# Mutations in a minibinder against RimM

The target was ribosome maturation factor RimM from an Acidiferrobacteraceae bacterium.

Target sequence: MAKNIYSSLGSEGHNRGAFDAPIILGEISGLFGVRGEVRVFDYSRKRGDILKYDPWLIERDGKWNETSVRNSRHHQETLVVHLEGFDDRDLSRTLIGTKVAIKQSQLPKLNDGEFYWHELEGLAVINDNGHEFGTIEKFIETGANDVFVVRGEKERLIPYTKDVVIEVDFRRNLVLVKWELDY

Starting binder: DDEEDERLFDEFDELMKQLREAGEKLKEGKGSPEEYMKIYDEAEEVAKKILPNIVEYVKHVAKKLMQ

In silico complex, binder last:
Amino acid sequence: MAKNIYSSLGSEGHNRGAFDAPIILGEISGLFGVRGEVRVFDYSRKRGDILKYDPWLIERDGKWNETSVRNSRHHQETLVVHLEGFDDRDLSRTLIGTKVAIKQSQLPKLNDGEFYWHELEGLAVINDNGHEFGTIEKFIETGANDVFVVRGEKERLIPYTKDVVIEVDFRRNLVLVKWELDY
Amino acid sequence: DDEEDERLFDEFDELMKQLREAGEKLKEGKGSPEEYMKIYDEAEEVAKKILPNIVEYVKHVAKKLMQ
């Protein structure tokens, strides 16, 4: 079973596919008060979920740096957050526009055979006859089953079910499916 | 500048509250699609003044409201 932890907005962040790439969940958007607190837009699937994680990663000068969340609260459409070491408005102003992320290792462990959608994105999709359909672009929730969109010579919608998905092989970066070419 | 930024956030927060309320009325078969779209457009204009990515947040909220 595949699980989504992003809104569509959160999945549109920076460099996906880099080694242990951070999972972008928010953006620092403004200042609050006089003690260096900042406003953060939380792009996670449920509002406030980003607060479950500590430390955060913030992007500065093309690098991801750990920062501890000293204090946080909801405030209207944003969170108000006091990041450790950012006690001064002028210093905190330098953070406006930066992305907030977490490490993949901070995600809750899933049961055996369950994967996060972001883990499956970009994997090649190959059937049991060796035909490559392309790569997983995204997932679509339906009322019955999740469907993954495979981008190749043509776009295919393939159900993520036990009858269709034979194996997910991260060593070879592929998903083996029982799915016919001829539609 | 700081005071203007705070005013922009206050305005944005108010518009998003109005957008959510108008969207709920539409789901109930009440309210005006024209009023909803006006609030949506205003929220996007304020979002642009804060940060470009906040425009995408407005679109996300609107999409979720209509599900």

All structures and outcomes described here were predicted by computation, and none was measured in an experiment.

## Round 1: Asp13Glu and His60Phe

Together, the binder mutations Asp13Glu and His60Phe were disfavored by the calculation relative to the starting design, which remained the baseline. Asp13 had formed a salt bridge with target Arg39, rested against target Gln76 and hydrogen-bonded to the backbone of target Glu77, while His60 had touched target Ser7. The variant could not be placed reliably on the target. Glutamate keeps the charge but may be too long for that polar network, although neither mutation could be blamed individually.

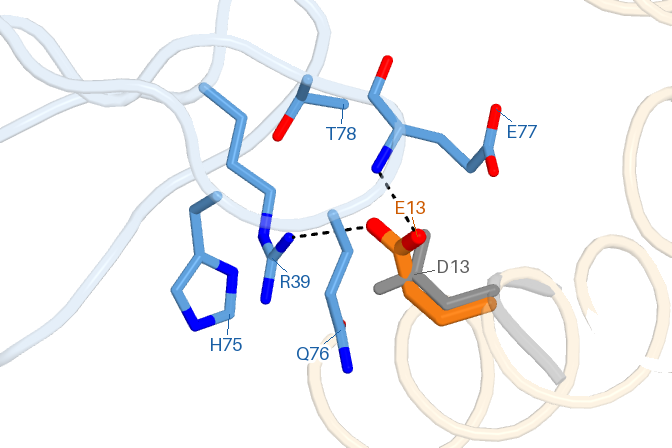
Asp13Glu near target Arg39, Gln76 and Glu77, with the old side chain gray, the new one orange and target residues blue. Here and below, any dashes link polar atoms that lie close in one sampled model; the description keeps to bonds found in a majority of the models.

## Round 2: Glu6Lys

Glu6Lys reduced predicted binding and was dropped. Neither side chain made a lasting contact with the target, so direct contacts did not explain the result. One possibility is that a positive charge was unwelcome near the target's arginines.

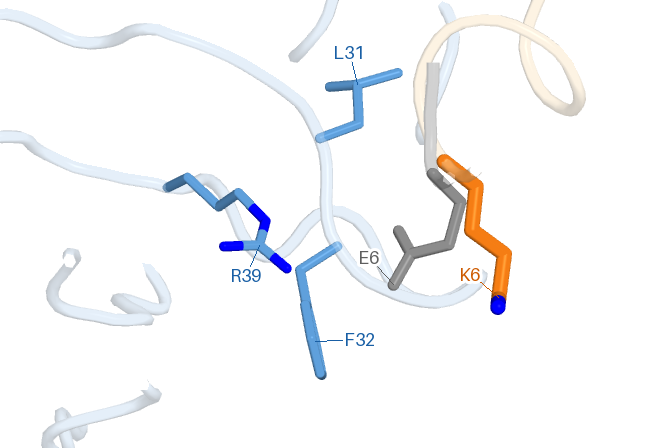
Glu6Lys with target Leu31, Phe32 and Arg39.

## Round 3: Glu6Gln

Glu6Gln was predicted to be damaging, and the baseline stood. Although Glu6 had no stable partner on the target, its neutral counterpart left the binding arrangement uncertain. Both glutamine and lysine removed a negative charge, which suggests a longer-range electrostatic role for this position.

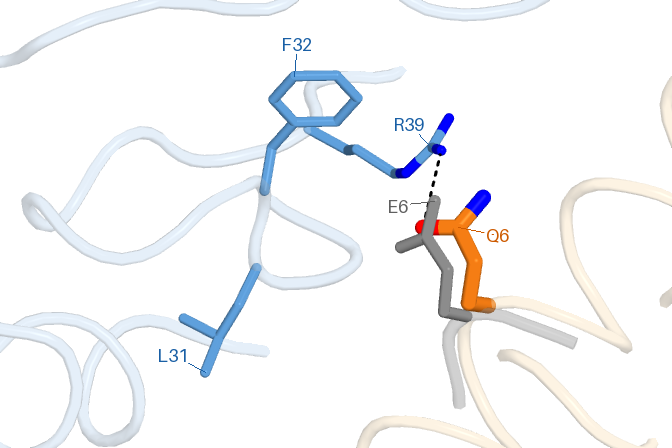
Glu6Gln alongside target Leu31, Phe32 and Arg39.

## Round 4: Ile50Met and Ile54Lys

The pair Ile50Met and Ile54Lys was strongly disfavored by the calculation and discarded. Ile50 had only grazed target Ser29, whereas Ile54 had lain against target Phe41. No dependable complex emerged for the variant. Putting a charge at a hydrophobic contact is the likelier cause, since lysine is costly to strip of water, but the two mutations were not separated.

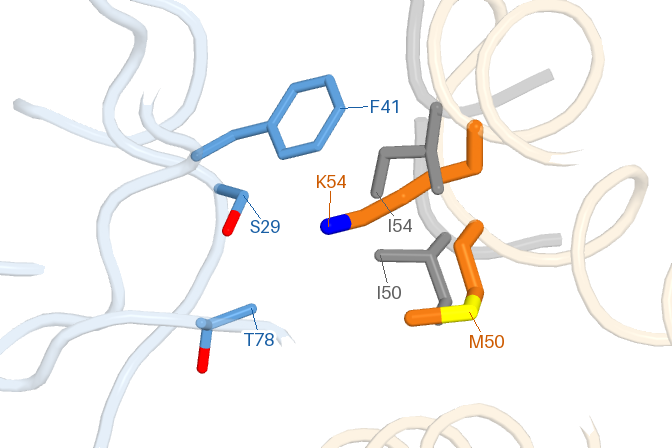
Ile54Lys and Ile50Met with target Ser29, Phe41 and Thr78.

## Round 5: Tyr57Phe

With Tyr57Phe, predicted binding was reduced, so tyrosine stayed. Its ring had contacted target Leu9, Phe41 and Glu77, and it had also hydrogen-bonded to that glutamate. With phenylalanine, the binder's placement became uncertain. Because the two residues differ only by a hydroxyl group, the hydrogen bond probably mattered.

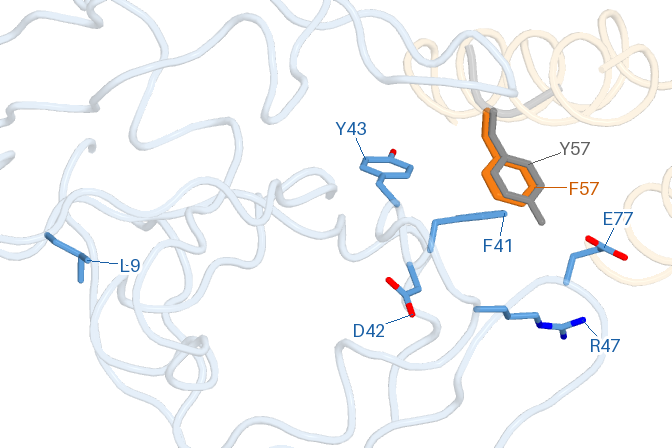
Tyr57Phe among target Leu9, Phe41, Tyr43 and Glu77.

## Round 6: His60Tyr

His60Tyr was predicted to be tolerated, with no clear advantage, and was not adopted. Tyrosine kept histidine's contact with target Ser7 and also reached target Leu9. That extra contact near the target's N terminus apparently counted for little.

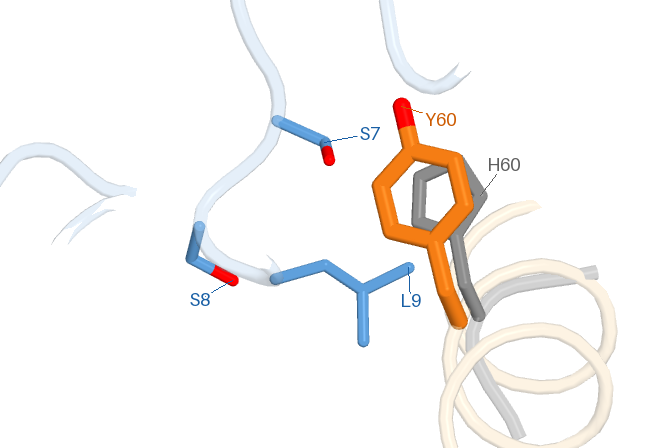
His60Tyr beside target Ser7, Ser8 and Leu9.

## Round 7: Phe9Trp and His60Phe

Combining Phe9Trp with His60Phe improved predicted binding, and this variant became the baseline. In the binder's first helix, Phe9 had covered a strand surface formed by target Ser29, Gly30, Arg39 and Phe41. Tryptophan kept these contacts and extended to target Thr78. In the third helix, Phe60 retained target Ser7 and added target Leu9 and Tyr43. Elsewhere, binder Ile54 gained target Ser29 and binder Tyr57 gained target Tyr43, while binder Leu51 lost target Glu27.

Glycine leaves room for a broad ring above the backbone, so the indole may have covered this patch more fully. Neither mutation was tried alone, however, and the credit belongs to the pair.

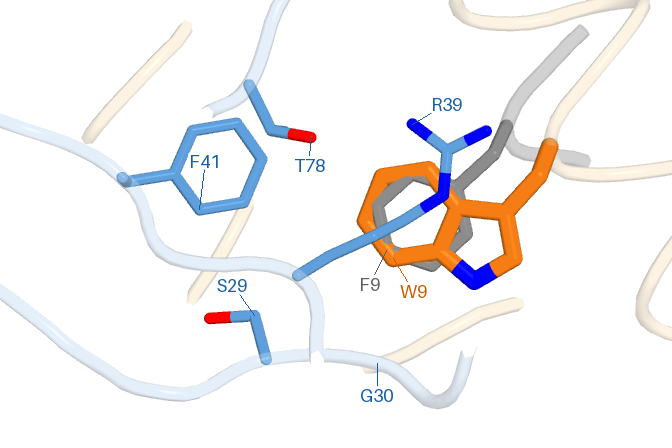
Phe9Trp against target Ser29, Gly30, Arg39, Phe41 and Thr78.

## Round 8: Tyr57Phe and Val61Tyr

Tyr57Phe with Val61Tyr was predicted to be damaging, and neither was kept. Phe57 still met target Phe41 and Tyr43 but lost tyrosine's hydrogen bonds to the side chain and backbone of target Glu77. Tyr61 leaned on that glutamate and hydrogen-bonded to it, where valine had scarcely reached it.

Binder Asp13 gained a hydrogen bond to target His75, but binder Trp9 lost target Thr78, and binder Phe12 lost target Phe41 and Glu77. A hydroxyl supplied one helical turn away seemingly could not replace the original.

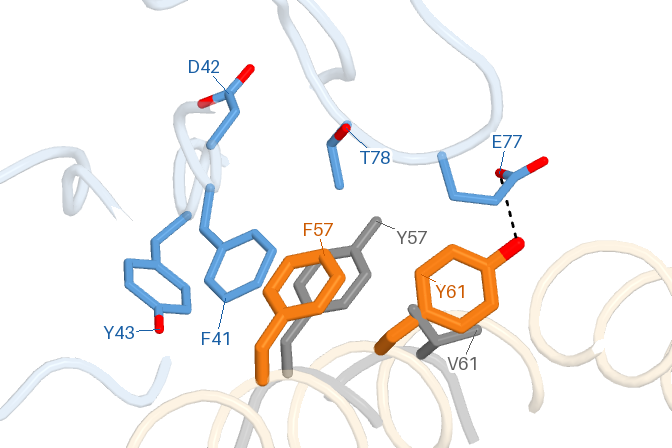
Tyr57Phe and Val61Tyr with target Phe41, Tyr43 and Glu77.

## Round 9: Met16Lys and Arg20Tyr

Met16Lys and Arg20Tyr together sharply reduced predicted binding, leaving the baseline as it was. Both original residues had engaged target Glu77 from the first helix, Met16 through packing and Arg20 through a salt bridge. The variant had no trustworthy bound position. Losing either interaction could have been responsible, and lysine's positive charge evidently did not compensate.

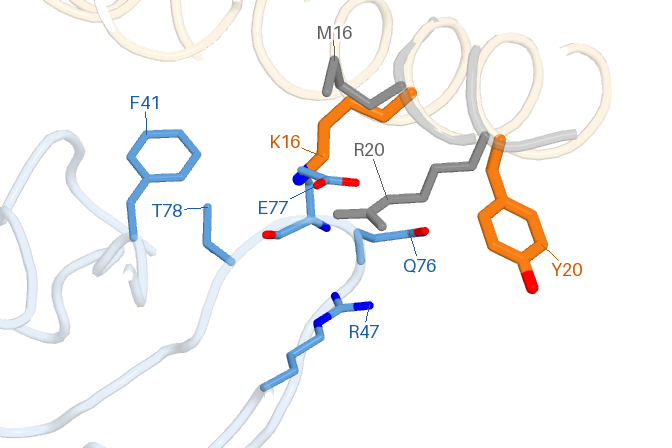
Arg20Tyr and Met16Lys, overlaid on the earlier design's pose, near target Arg47, Gln76 and Glu77.

## Round 10: Leu51Thr

Leu51Thr left predicted binding essentially unchanged and was not carried forward. From a binder loop, leucine had rested on target Ser29 and Ile96. The smaller threonine only brushed them, and binder Ile54 also lost its contact with target Ser29. This packing therefore appeared to contribute little.

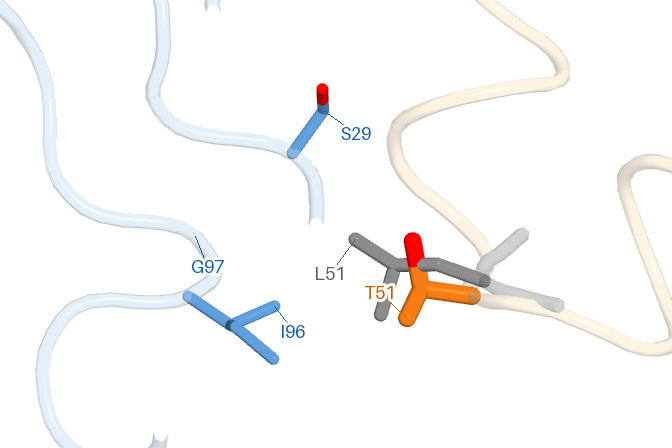
Leu51Thr next to target Ser29, Ile96 and Gly97.

## Round 11: Tyr57Phe

Tyr57Phe, made alone on the baseline containing Trp9 and Phe60, was disfavored by the calculation and rejected. The ring still touched target Phe41, Tyr43 and Glu77, but the hydrogen bonds to that glutamate were gone. The changes at binder Trp9, Phe12 and Asp13 seen in round 8 recurred, so they did not require Val61Tyr. The hydroxyl may thus have helped to seat the first helix as well.

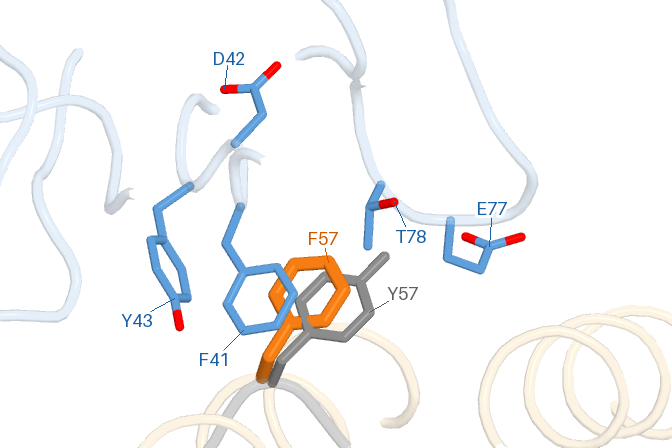
Tyr57Phe with target Phe41, Tyr43, Glu77 and Thr78.

## Round 12: Glu56Gln

After Glu56Gln, predicted binding was reduced, and glutamate was retained. Glu56, in the third helix, had made only glancing contact with target Leu9 and Tyr43, and glutamine kept just the former. So faint a difference hardly explained the outcome, though the lost charge may have played a part.

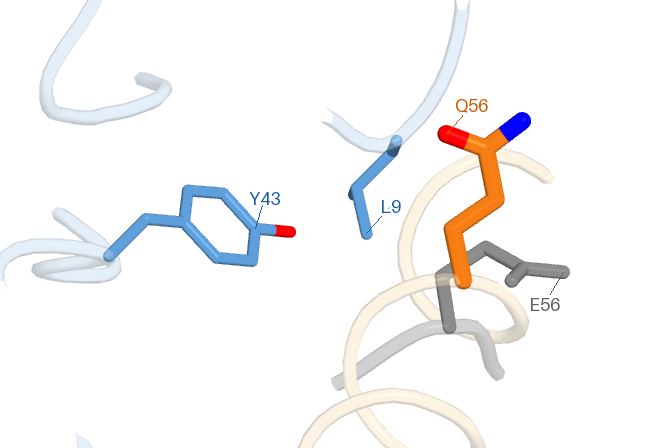
Glu56Gln beside target Leu9 and Tyr43.

## Round 13: Trp9Asp and Asp13Leu

Trp9Asp with Asp13Leu was predicted to be severely damaging and was set aside. One mutation removed the ring spanning the patch around target Gly30 and Phe41. The other removed the carboxylate paired with target Arg39 and the polar link to the backbone of target Glu77. The calculation found no convincing complex, plausibly because a charge now faced a packing surface while a hydrocarbon faced polar partners.

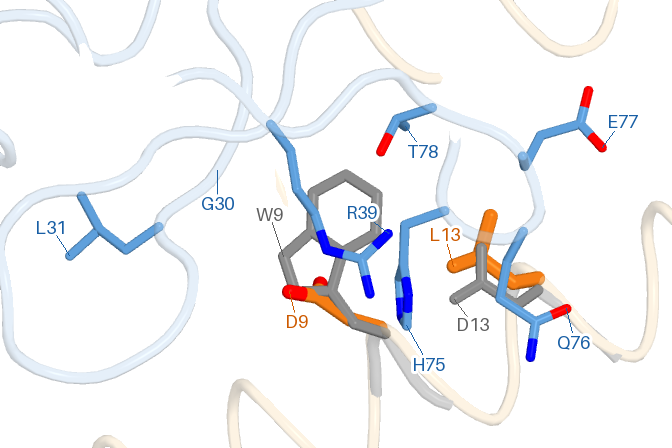
Trp9Asp and Asp13Leu, overlaid on the earlier design's pose, with target Gly30, Arg39, Gln76 and Glu77.

## Round 14: Asp5Glu

Asp5Glu was favored by the calculation and joined the baseline. Aspartate, early in the first helix, had only just reached target Arg93. Glutamate formed salt bridges with both Arg89 and Arg93 on a target helix, and a backbone hydrogen bond appeared between binder Tyr57 and target Tyr43. With the charge unchanged, the likely benefit was the reach of one more methylene group.

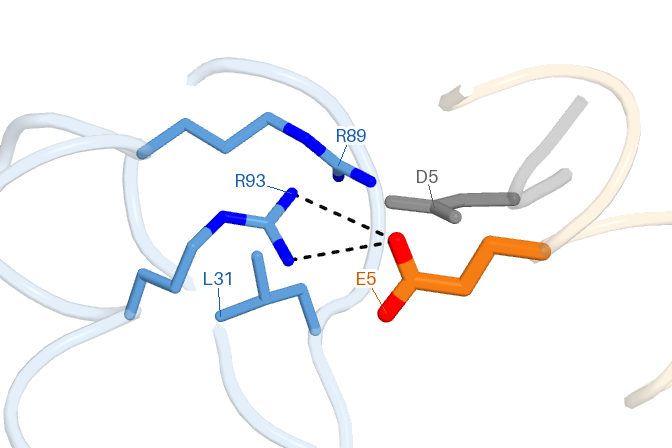
Asp5Glu with target Leu31, Arg89 and Arg93.

## Round 15: Tyr57Trp

Tyr57Trp was predicted to be advantageous and was carried forward. Tryptophan preserved the contacts with target Phe41, Tyr43 and Glu77, including the hydrogen bonds to the latter two, and added target Asp42. Unlike phenylalanine, it can donate a side-chain hydrogen bond through its indole NH. An aromatic donor with a larger surface would account for the predicted preference for tryptophan over tyrosine, and the donor alone for tyrosine over phenylalanine.

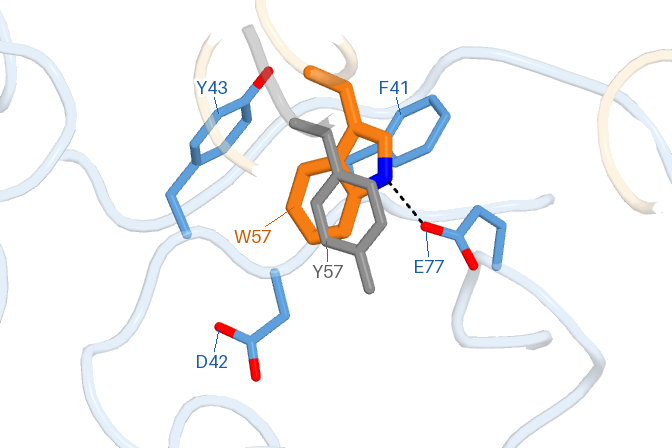
Tyr57Trp among target Phe41, Asp42, Tyr43 and Glu77.

## Round 16: Glu6Asp and Trp57Tyr

Glu6Asp combined with the reversion Trp57Tyr reduced predicted binding, so the baseline held. Asp6 formed a salt bridge with target Arg89 that Glu6 had lacked. Tyr57 kept target Phe41 and Glu77 but lost target Asp42 and Tyr43, and binder Asn53 no longer packed against target Glu27. Given round 15, the reversion probably drove the decline, while the effect of Glu6Asp alone remained unknown.

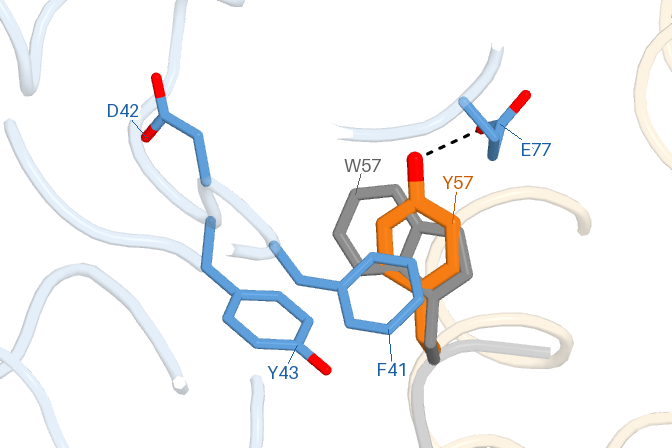
Trp57Tyr with target Phe41, Asp42, Tyr43 and Glu77.

## The resulting design: Asp5Glu, Phe9Trp, Tyr57Trp and His60Phe

The best design carried these four mutations. It was strongly favored over the starting binder by the calculation, and its interface was predicted with confidence.

Final binder: DDEEEERLWDEFDELMKQLREAGEKLKEGKGSPEEYMKIYDEAEEVAKKILPNIVEWVKFVAKKLMQ

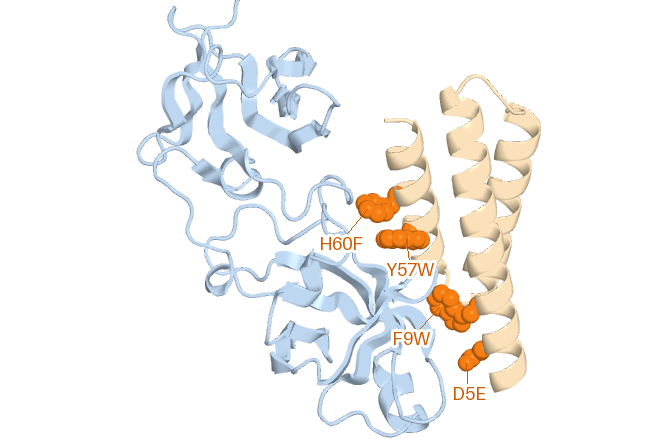
The whole final complex, with the target pale blue, the binder pale orange and side chains that differ from the start as orange spheres.

## What RimM wants from a binder

The predictions favored large aromatic residues at binder positions 9 and 57, around target Phe41, supported by hydrophobic Phe12 and Ile54 on the binder. Position 57 did best with tryptophan, which combined broad packing with a hydrogen bond to target Glu77. Binder Trp9 was favored jointly with Phe60, which finally lay against target Ser8 and Tyr43.

Around this core, the favored design matched the target's charges. Binder Asp2 and Glu5 paired with target Arg89 and Arg93, and binder Asp13 with target Arg39. Binder Arg20, assisted by packing from Met16, engaged target Glu77. Loop position 51 tolerated a smaller, polar residue.

The calculations argued against removing the hydrogen-bond donor at binder position 57 or the negative charges at 6 and 56. The largest predicted losses came from double mutations that each put a charge in place of a hydrophobic contact residue, at binder position 9, 16 or 54.